Mutating a minibinder against Lon protease

The starting design is a 65-residue minibinder with a phenylalanine-rich N-terminal loop followed by two helices, and it has no reliable predicted position on the target. That target is Lon protease from Alteromonadaceae, possibly a single domain of it. All structures and binding outcomes here are computational predictions from modelled target–binder complexes, not measurements.

Target sequence: MITLPLFPLSAHILPHGRMALRIFEPRYVRMVKNACATQTGFGICMLNAKGDKERNEHIHAVGTHVKVIDFDLLDDGLLGITVEGDKCFNIEQVVTEHDGLRIGQCTWSEVWQPEEKIDSSLVRQRLMEIFNKYPEIKELYPQPLFEDPLWVVYRWLELLPVSAEKKQQLMIQRDYVKTVEYLTQLVK

Starting design: MFFFDFFFDGDLTAENLERSKEKFEKEMKEFEKLYGEDSQESRFFRQEFKFFERQFRILRDLLNS

Modelled complex:
Amino acid sequence: MITLPLFPLSAHILPHGRMALRIFEPRYVRMVKNACATQTGFGICMLNAKGDKERNEHIHAVGTHVKVIDFDLLDDGLLGITVEGDKCFNIEQVVTEHDGLRIGQCTWSEVWQPEEKIDSSLVRQRLMEIFNKYPEIKELYPQPLFEDPLWVVYRWLELLPVSAEKKQQLMIQRDYVKTVEYLTQLVK
Amino acid sequence: MFFFDFFFDGDLTAENLERSKEKFEKEMKEFEKLYGEDSQESRFFRQEFKFFERQFRILRDLLNS
């Protein structure tokens, strides 16, 4: 059981994924400062738009622990950060602190099991083309791991504009083979 | 391709992708009405929509290539 402050977003981040964030609210500024000072990171989890906020049902159960890898004080005084995913986790219980920051009691999720015999070369090639076409994505990854098929699959899953419910199901199932088969058909 | 039903409500086409984007934008606007357009929660949701809008654009371009 681990304790994580929670940052709910509709965006998806997975292990070794990176995301630039603008931090607006004092509770999240406090969270980020504490995470940097203690080197403990925080949890990004997905919003459940249909959930009861007062019962913490507005947060889906699977999230990703992240660490702050860069930060900048923006011209308007807001905090800009870049985060990198570490491990996925399951939320078992949520409590809310005095300023509204949610704190999760969490367990680590099992890691996906890639199958080397499944050909993912087209999926890798298409991801490389996207990185070259979209500098804002490429700039996040000075050392991309295109030769790691699980890394490639994760970057594709982050790009999929599907519901949080579907992404939660995918993360619970962790079916590498079916995911590569789907991505291969998608990118042909 | 039967795997597209797992990720989307229907075949993965540019039309269905645009329909999914429109549904997401509608949900964001409903959320803004419930929590106030200037609330911190609504500001975060708008930031997230901008991120998803970019992803929709990338996938649309892929489907048209």
């Amino acid at each position: 059981m681990i304790t994580l402050p929670l940052f709910p977003l509709s965006a998806h981040i997975l292990p070794h994924g990176r995301m630039a964030l603008r931090i607006f609210e004092p509770r999240y500024v406090r969270m980020v400062k504490n995470a940097c000072a203690t080197q403990t990171g925080f949890g990004i989890c997905m919003l459940n738009a249909k959930g009861d906020k007062e019962r913490n049902e507005h947060i889906h159960a699977v999230g990703t622990h992240v660490k702050v890898i860069d930060f900048d004080l923006l011209d308007d005084g807001l905090l800009g950060i870049t985060v990198e995913g570490d491990k996925c986790f399951n939320i078992e219980q949520v409590v809310t602190e005095h300023d509204g920051l949610r704190i999760g009691q969490c367990t680590w999720s099992e890691v996906w099991q890639p199958e080397e015999k499944i050909d993912s070369s087209l999926v890798r090639q298409r991801l490389m083309e996207i990185f070259n076409k979209y500098p804002e994505i490429k700039e996040l990854y000075p050392q991309p791991l295109f030769e790691d098929p699980l890394w490639v699959v994760y970057r594709w899953l982050e790009l999929l504009p599907v519901s949080a419910e579907k992404k939660q199901q995918l993360m619970i199932q962790r079916d590498y083979v079916k995911t590569v088969e789907y991505l291969t058909q998608l990118v042909k | 391709m039967f795997f597209f039903d797992f990720f989307f409500d229907g075949d993965l086409t540019a039309e269905n992708l645009e329909r999914s984007k429109e549904k997401f934008e509608k949900e964001m606007k409903e959320f803004e009405k419930l929590y106030g357009e200037d609330s911190q929660e609504s500001r975060f949701f708008r930031q997230e929509f901008k991120f998803f809008e970019r992803q929709f654009r990338i996938l649309r371009d892929l489907l048209n290539s």

The first step, F3M, ranks about level with the starting design. It exchanges an aromatic ring in the binder's N-terminal loop for a flexible side chain. Neither version settles into a dependable pose, so there are no contacts to compare and the starting design stays.

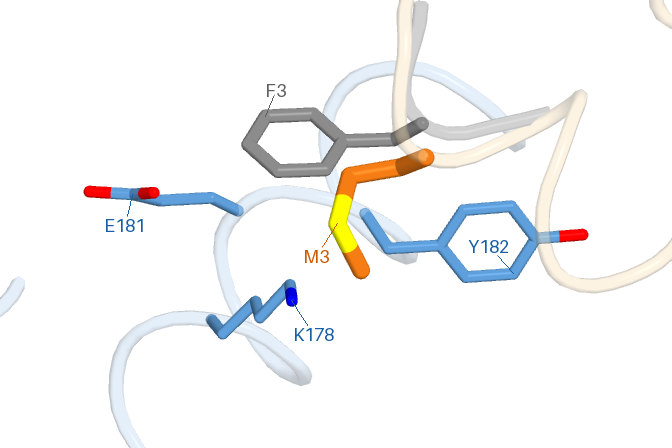
F3M near target K178, E181 and Y182, with the old side chain in gray, the new one in orange and target residues in blue. Each close-up shows one of several predicted models, with close polar atoms joined by dashes; the discussion ignores those that don't recur across predictions.

R54F ranks better and becomes the parent sequence. The binder now has a defined pose, in which the new phenylalanine on its second helix rests against target Y134, E136 and I137. The tyrosine and isoleucine offer a hydrophobic surface that probably suits a ring better than a charged arginine, giving the helix an anchor.

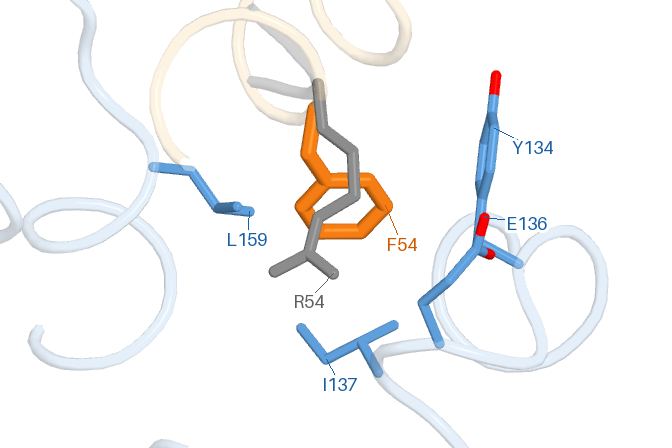
R54F with target Y134, E136, I137 and L159.

With F3M+F44K, the ranking is essentially unchanged. Binder position 3 has no consistent contact in either form. On the second helix, F44 lies against target L9, F24 and L47, whereas lysine instead hydrogen-bonds to the backbone of target P8. Binder E48 gains a hydrogen bond to target S10 and binder L62 reaches target V187, while binder F7 leaves target P161. These gains and losses may cancel. The parent sequence is kept.

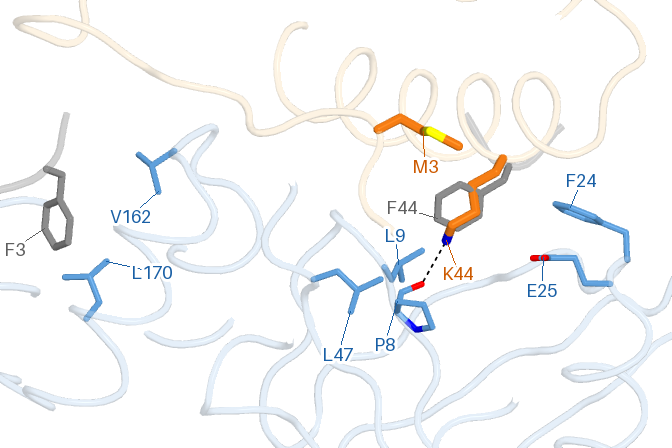
F44K and F3M with target P8, L9, F24, E25, L47, V162 and L170.

E48M+R57E scores below the parent sequence and is dropped. Both mutations lie on the second helix, and the defined pose disappears with them. Binder E48 normally touches target L9 and S10 and hydrogen-bonds to the backbone of S10 and A11, a role methionine is poorly equipped for. Binder R57 leans on target Y134 and forms a salt bridge with E136, which a glutamate would be expected to repel. Either change could be responsible.

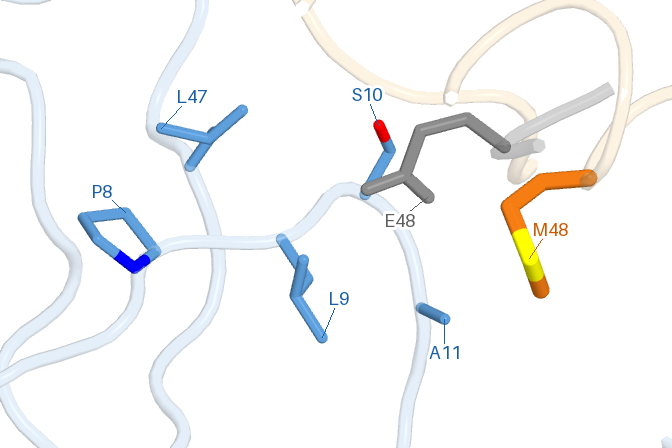
E48M with target P8, L9, S10, A11 and L47.

F7S+F8I is predicted to bind far better, and both mutations enter the parent sequence. Beforehand, both loop phenylalanines press on target P161. Afterwards the pose shifts: binder S7 lies along target V162 and S163, while binder I8 keeps the P161 contact and adds a hydrogen bond to it, backbone to backbone. Binder F4 and E48 gain hydrogen bonds to target S10, and binder F52 reaches target P161. Removing bulky neighbouring rings plausibly lets the loop's main chain approach the target, though the credit belongs to the pair.

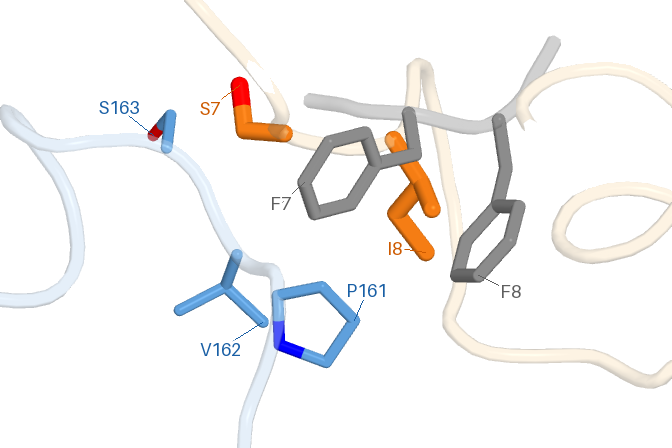
F7S and F8I with target P161, V162 and S163.

The modelled interface deteriorates with F44V+Q47M, which is not kept. On the second helix, the smaller valine still touches target F24 but no longer reaches L9. Methionine stays against target R22, but gives up the glutamine's contact with L21 and its hydrogen bond to the R22 backbone. Binder R43 also loses its packing on target F24, as does binder E48 on target L9 and S10, suggesting that this whole stretch of helix sits less snugly.

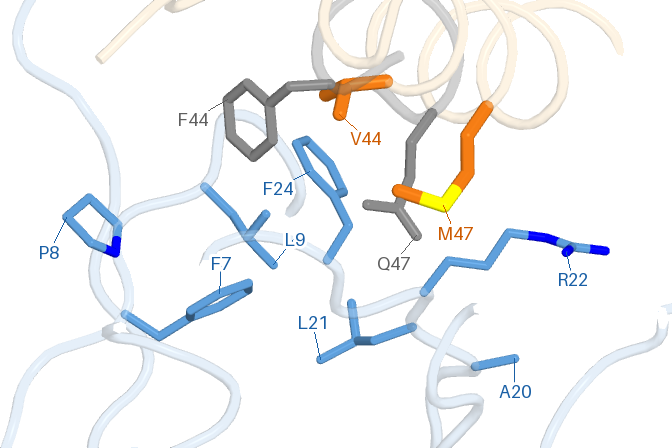
Q47M and F44V with target F7, P8, L9, A20, L21, R22 and F24.

M1L makes no appreciable difference to the ranking. The binder's terminal methionine touches target P8, and leucine finds no lasting partner. That contact appears to be dispensable, and the parent sequence stands.

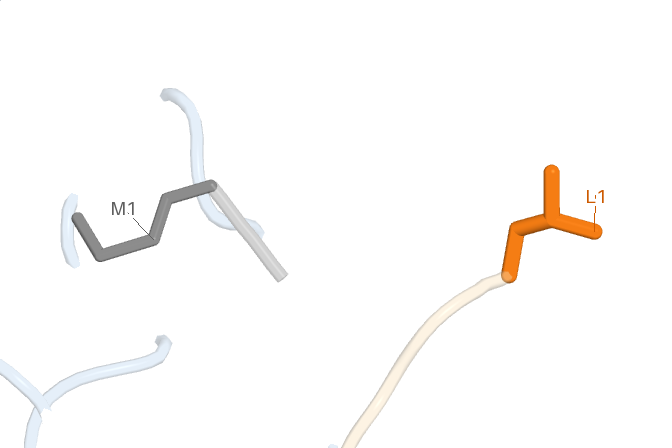
M1L, with the old binder laid onto the new pose and no target residue close enough to draw.

E48N also scores level with the parent sequence and is not adopted. Asparagine still touches target S10 and hydrogen-bonds to its backbone, but lacks the glutamate's contact with L9, its bond to the A11 backbone and its additional bond to S10. A neutral polar side chain therefore seems sufficient in this setting, so the negative charge is probably not essential.

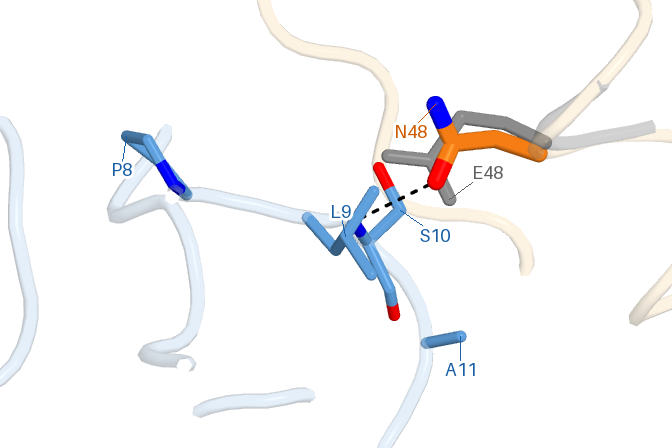
E48N with target P8, L9, S10 and A11.

F4W+L17E ranks far worse and is discarded. The backbone of binder F4 hydrogen-bonds to target S10; with tryptophan, that bond is gone and the residue only grazes S10 and A49. On the first helix, L17 brushes target P161, while glutamate makes no regular contact. Binder L12 moves from target P161 to V162, and binder D5 gains contact with target S163 and a bond to the A164 backbone. The larger ring may displace the loop, but the new charge could also disturb the binder's own fold.

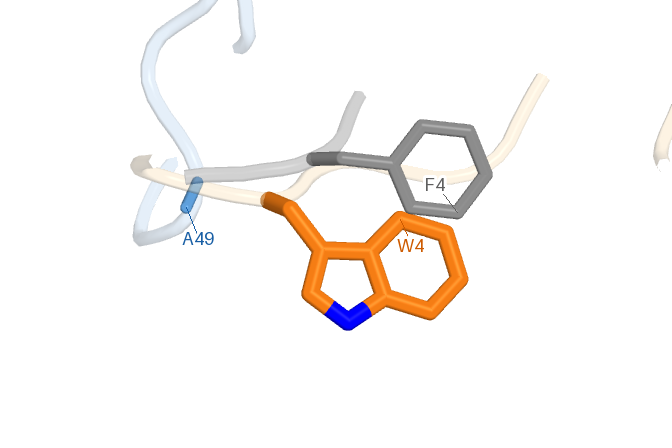
F4W with target A49.

I8Q+F51R is expected to reduce affinity, so the parent sequence is retained. In the loop, glutamine preserves both the packing and the backbone hydrogen bond with target P161. On the second helix, F51 nestles among target L9, A11, M19 and L21, whereas arginine keeps only M19 and bonds to the A20 backbone. Binder F52 and Q55 lose target P161, and new contacts from binder D5, F6 and L17 do not compensate. Putting a charge into a hydrophobic patch is the likelier cause, although it is not tested alone.

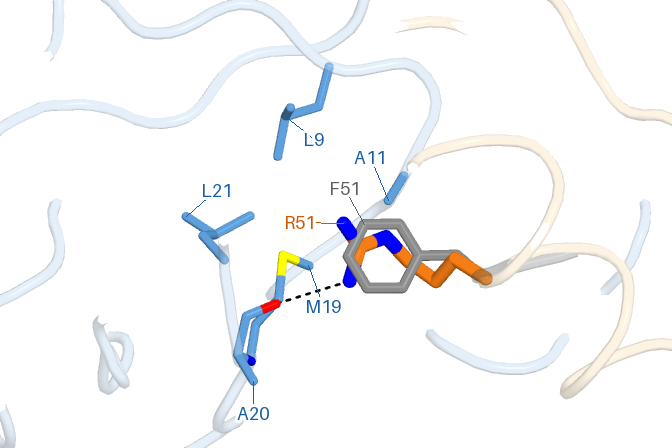
F51R with target L9, A11, M19, A20 and L21.

L17M leaves the ranking about where it was and is not carried forward. The first helix loses its faint contact with target P161, while binder F3 picks up target S10 and A164 and binder D5 picks up target S163. Position 17 seems to contribute little directly to the interface.

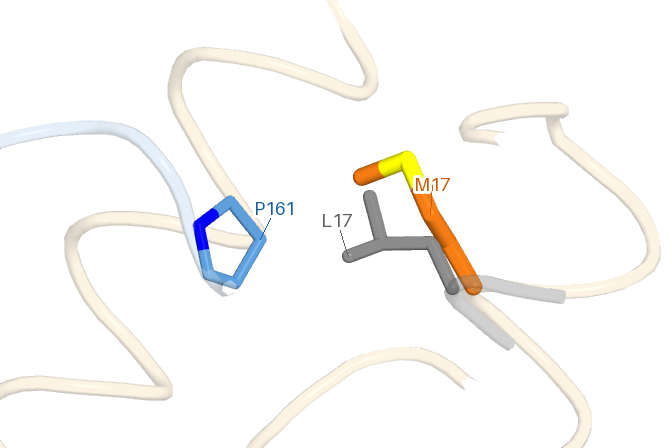
L17M with target P161.

F3W+Q47E scores below the parent sequence, which stays in place. In the current pose, binder F3 rests on target L47 and A49; tryptophan keeps L47 and extends to K53 and H58. Glutamate at binder position 47 forms a salt bridge with target R22, but loses the L21 contact and the bond to the R22 backbone. Glutamine's amide can donate a hydrogen bond where a carboxylate cannot, so pairing charges may be a poor trade here. The tryptophan may share the blame.

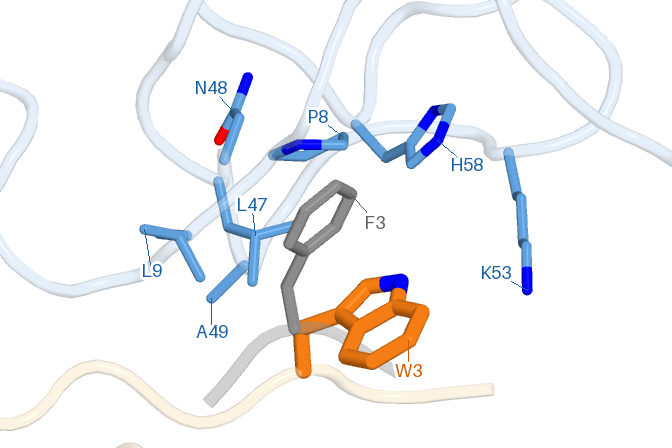
F3W with target P8, L9, L47, N48, A49, K53 and H58.

F3M+S7D is predicted to bind worse and is set aside. Methionine keeps target L47 and A49 and adds H58. Aspartate bonds to the backbone of target S163 and still packs there, but loses the serine's contact with V162. Binder F6 gains target S10, while binder E48 loses a hydrogen bond to it. The contacts do not clearly explain the decline, and the earlier neutral results with F3M come from different parent sequences, so they cannot clear it.

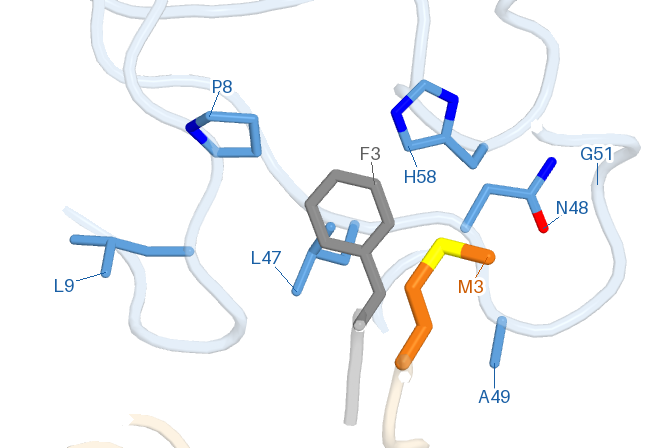
F3M with target P8, L9, L47, N48, A49, G51 and H58.

F3L+F6Y ranks worse, and neither loop mutation is kept. Leucine loses target L47 and only skims A49. Tyrosine gives up the light contacts that binder F6 makes with target S10 and P161, and binder F52 also comes away from P161. The loop may simply cover the target less well, though the two effects cannot be separated.

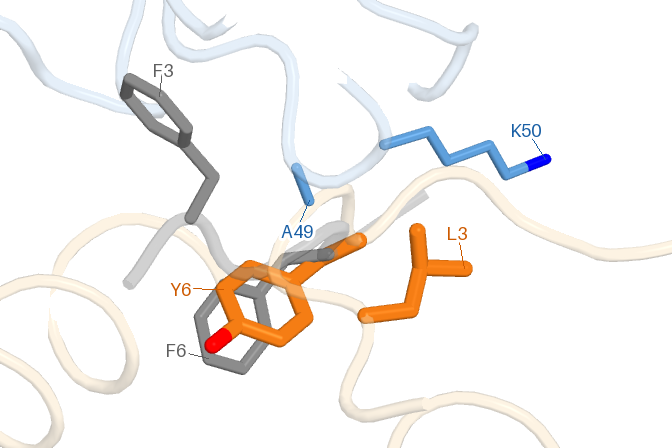
F3L and F6Y with target A49 and K50, the old binder laid onto the new pose.

With L59I+L62V, the modelled interface improves, and the pair joins the parent sequence. Near the end of the second helix, position 59 moves from target L160 and P161 to L159, while the smaller valine retains target W156 and V187. Binder Q55 gains a hydrogen bond to the backbone of target L160, binder I58 reaches target L159, and binder S65 hydrogen-bonds to target R126. These compact, branched side chains may let the helix settle more closely while remaining hydrophobic. Neither is tested separately.

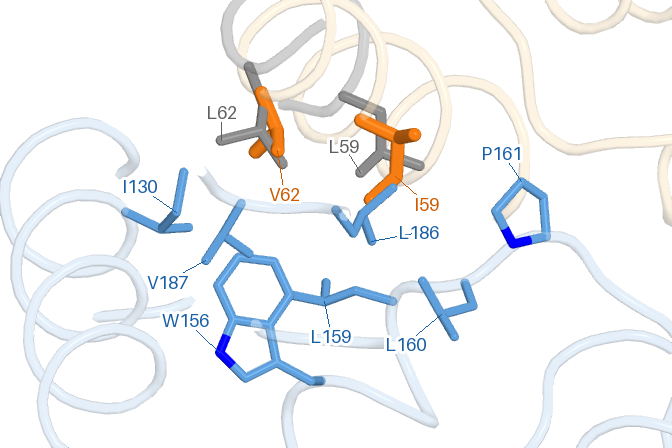
L62V and L59I with target I130, W156, L159, L160, P161, L186 and V187.

The best design overall carries F7S+F8I+R54F+L59I+L62V. It ranks far better than the starting design, and its interface is predicted with confidence.

Final design: MFFFDFSIDGDLTAENLERSKEKFEKEMKEFEKLYGEDSQESRFFRQEFKFFEFQFRIIRDVLNS

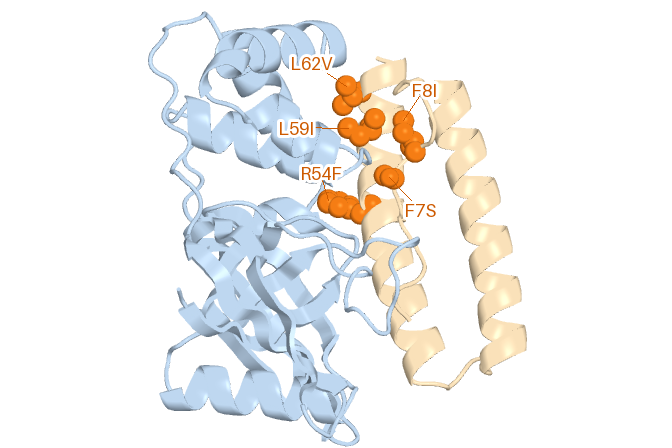
The final complex, with the target in pale blue, the binder in pale orange and side chains that differ from the start as orange spheres.

For this target, the predictions favor a long helix that links hydrophobic patches. Binder F54, the only improvement isolated by a single mutation, supplies a ring against target Y134 and I137. Binder F51 covers target A11, M19 and L21, and compact aliphatic residues at binder positions 58, 59 and 62 cover target I130, L159, W156 and V187. Binder F44 touches target L9, but may be more replaceable, since a variant with lysine there holds its rank.

Between these anchors, the modelled interface uses polar side chains that reach the target's backbone: glutamine at binder position 47 for target R22, glutamate or asparagine at 48 for target S10, and glutamine at 55 for target E158 and L160. Binder R57 and the untested D61 form salt bridges with target E136 and K133, respectively. In the binder's loop, the favored arrangement has S7 and I8, with the main chain bonding to target P161 at position 8 and to target S10 at position 4.

The predictions argue against adjacent phenylalanines at binder positions 7 and 8. They also suggest avoiding a charge at 51, charge reversal at 57, loss of the amide at 47, and extra bulk at 4, although each of these warnings rests on paired mutations.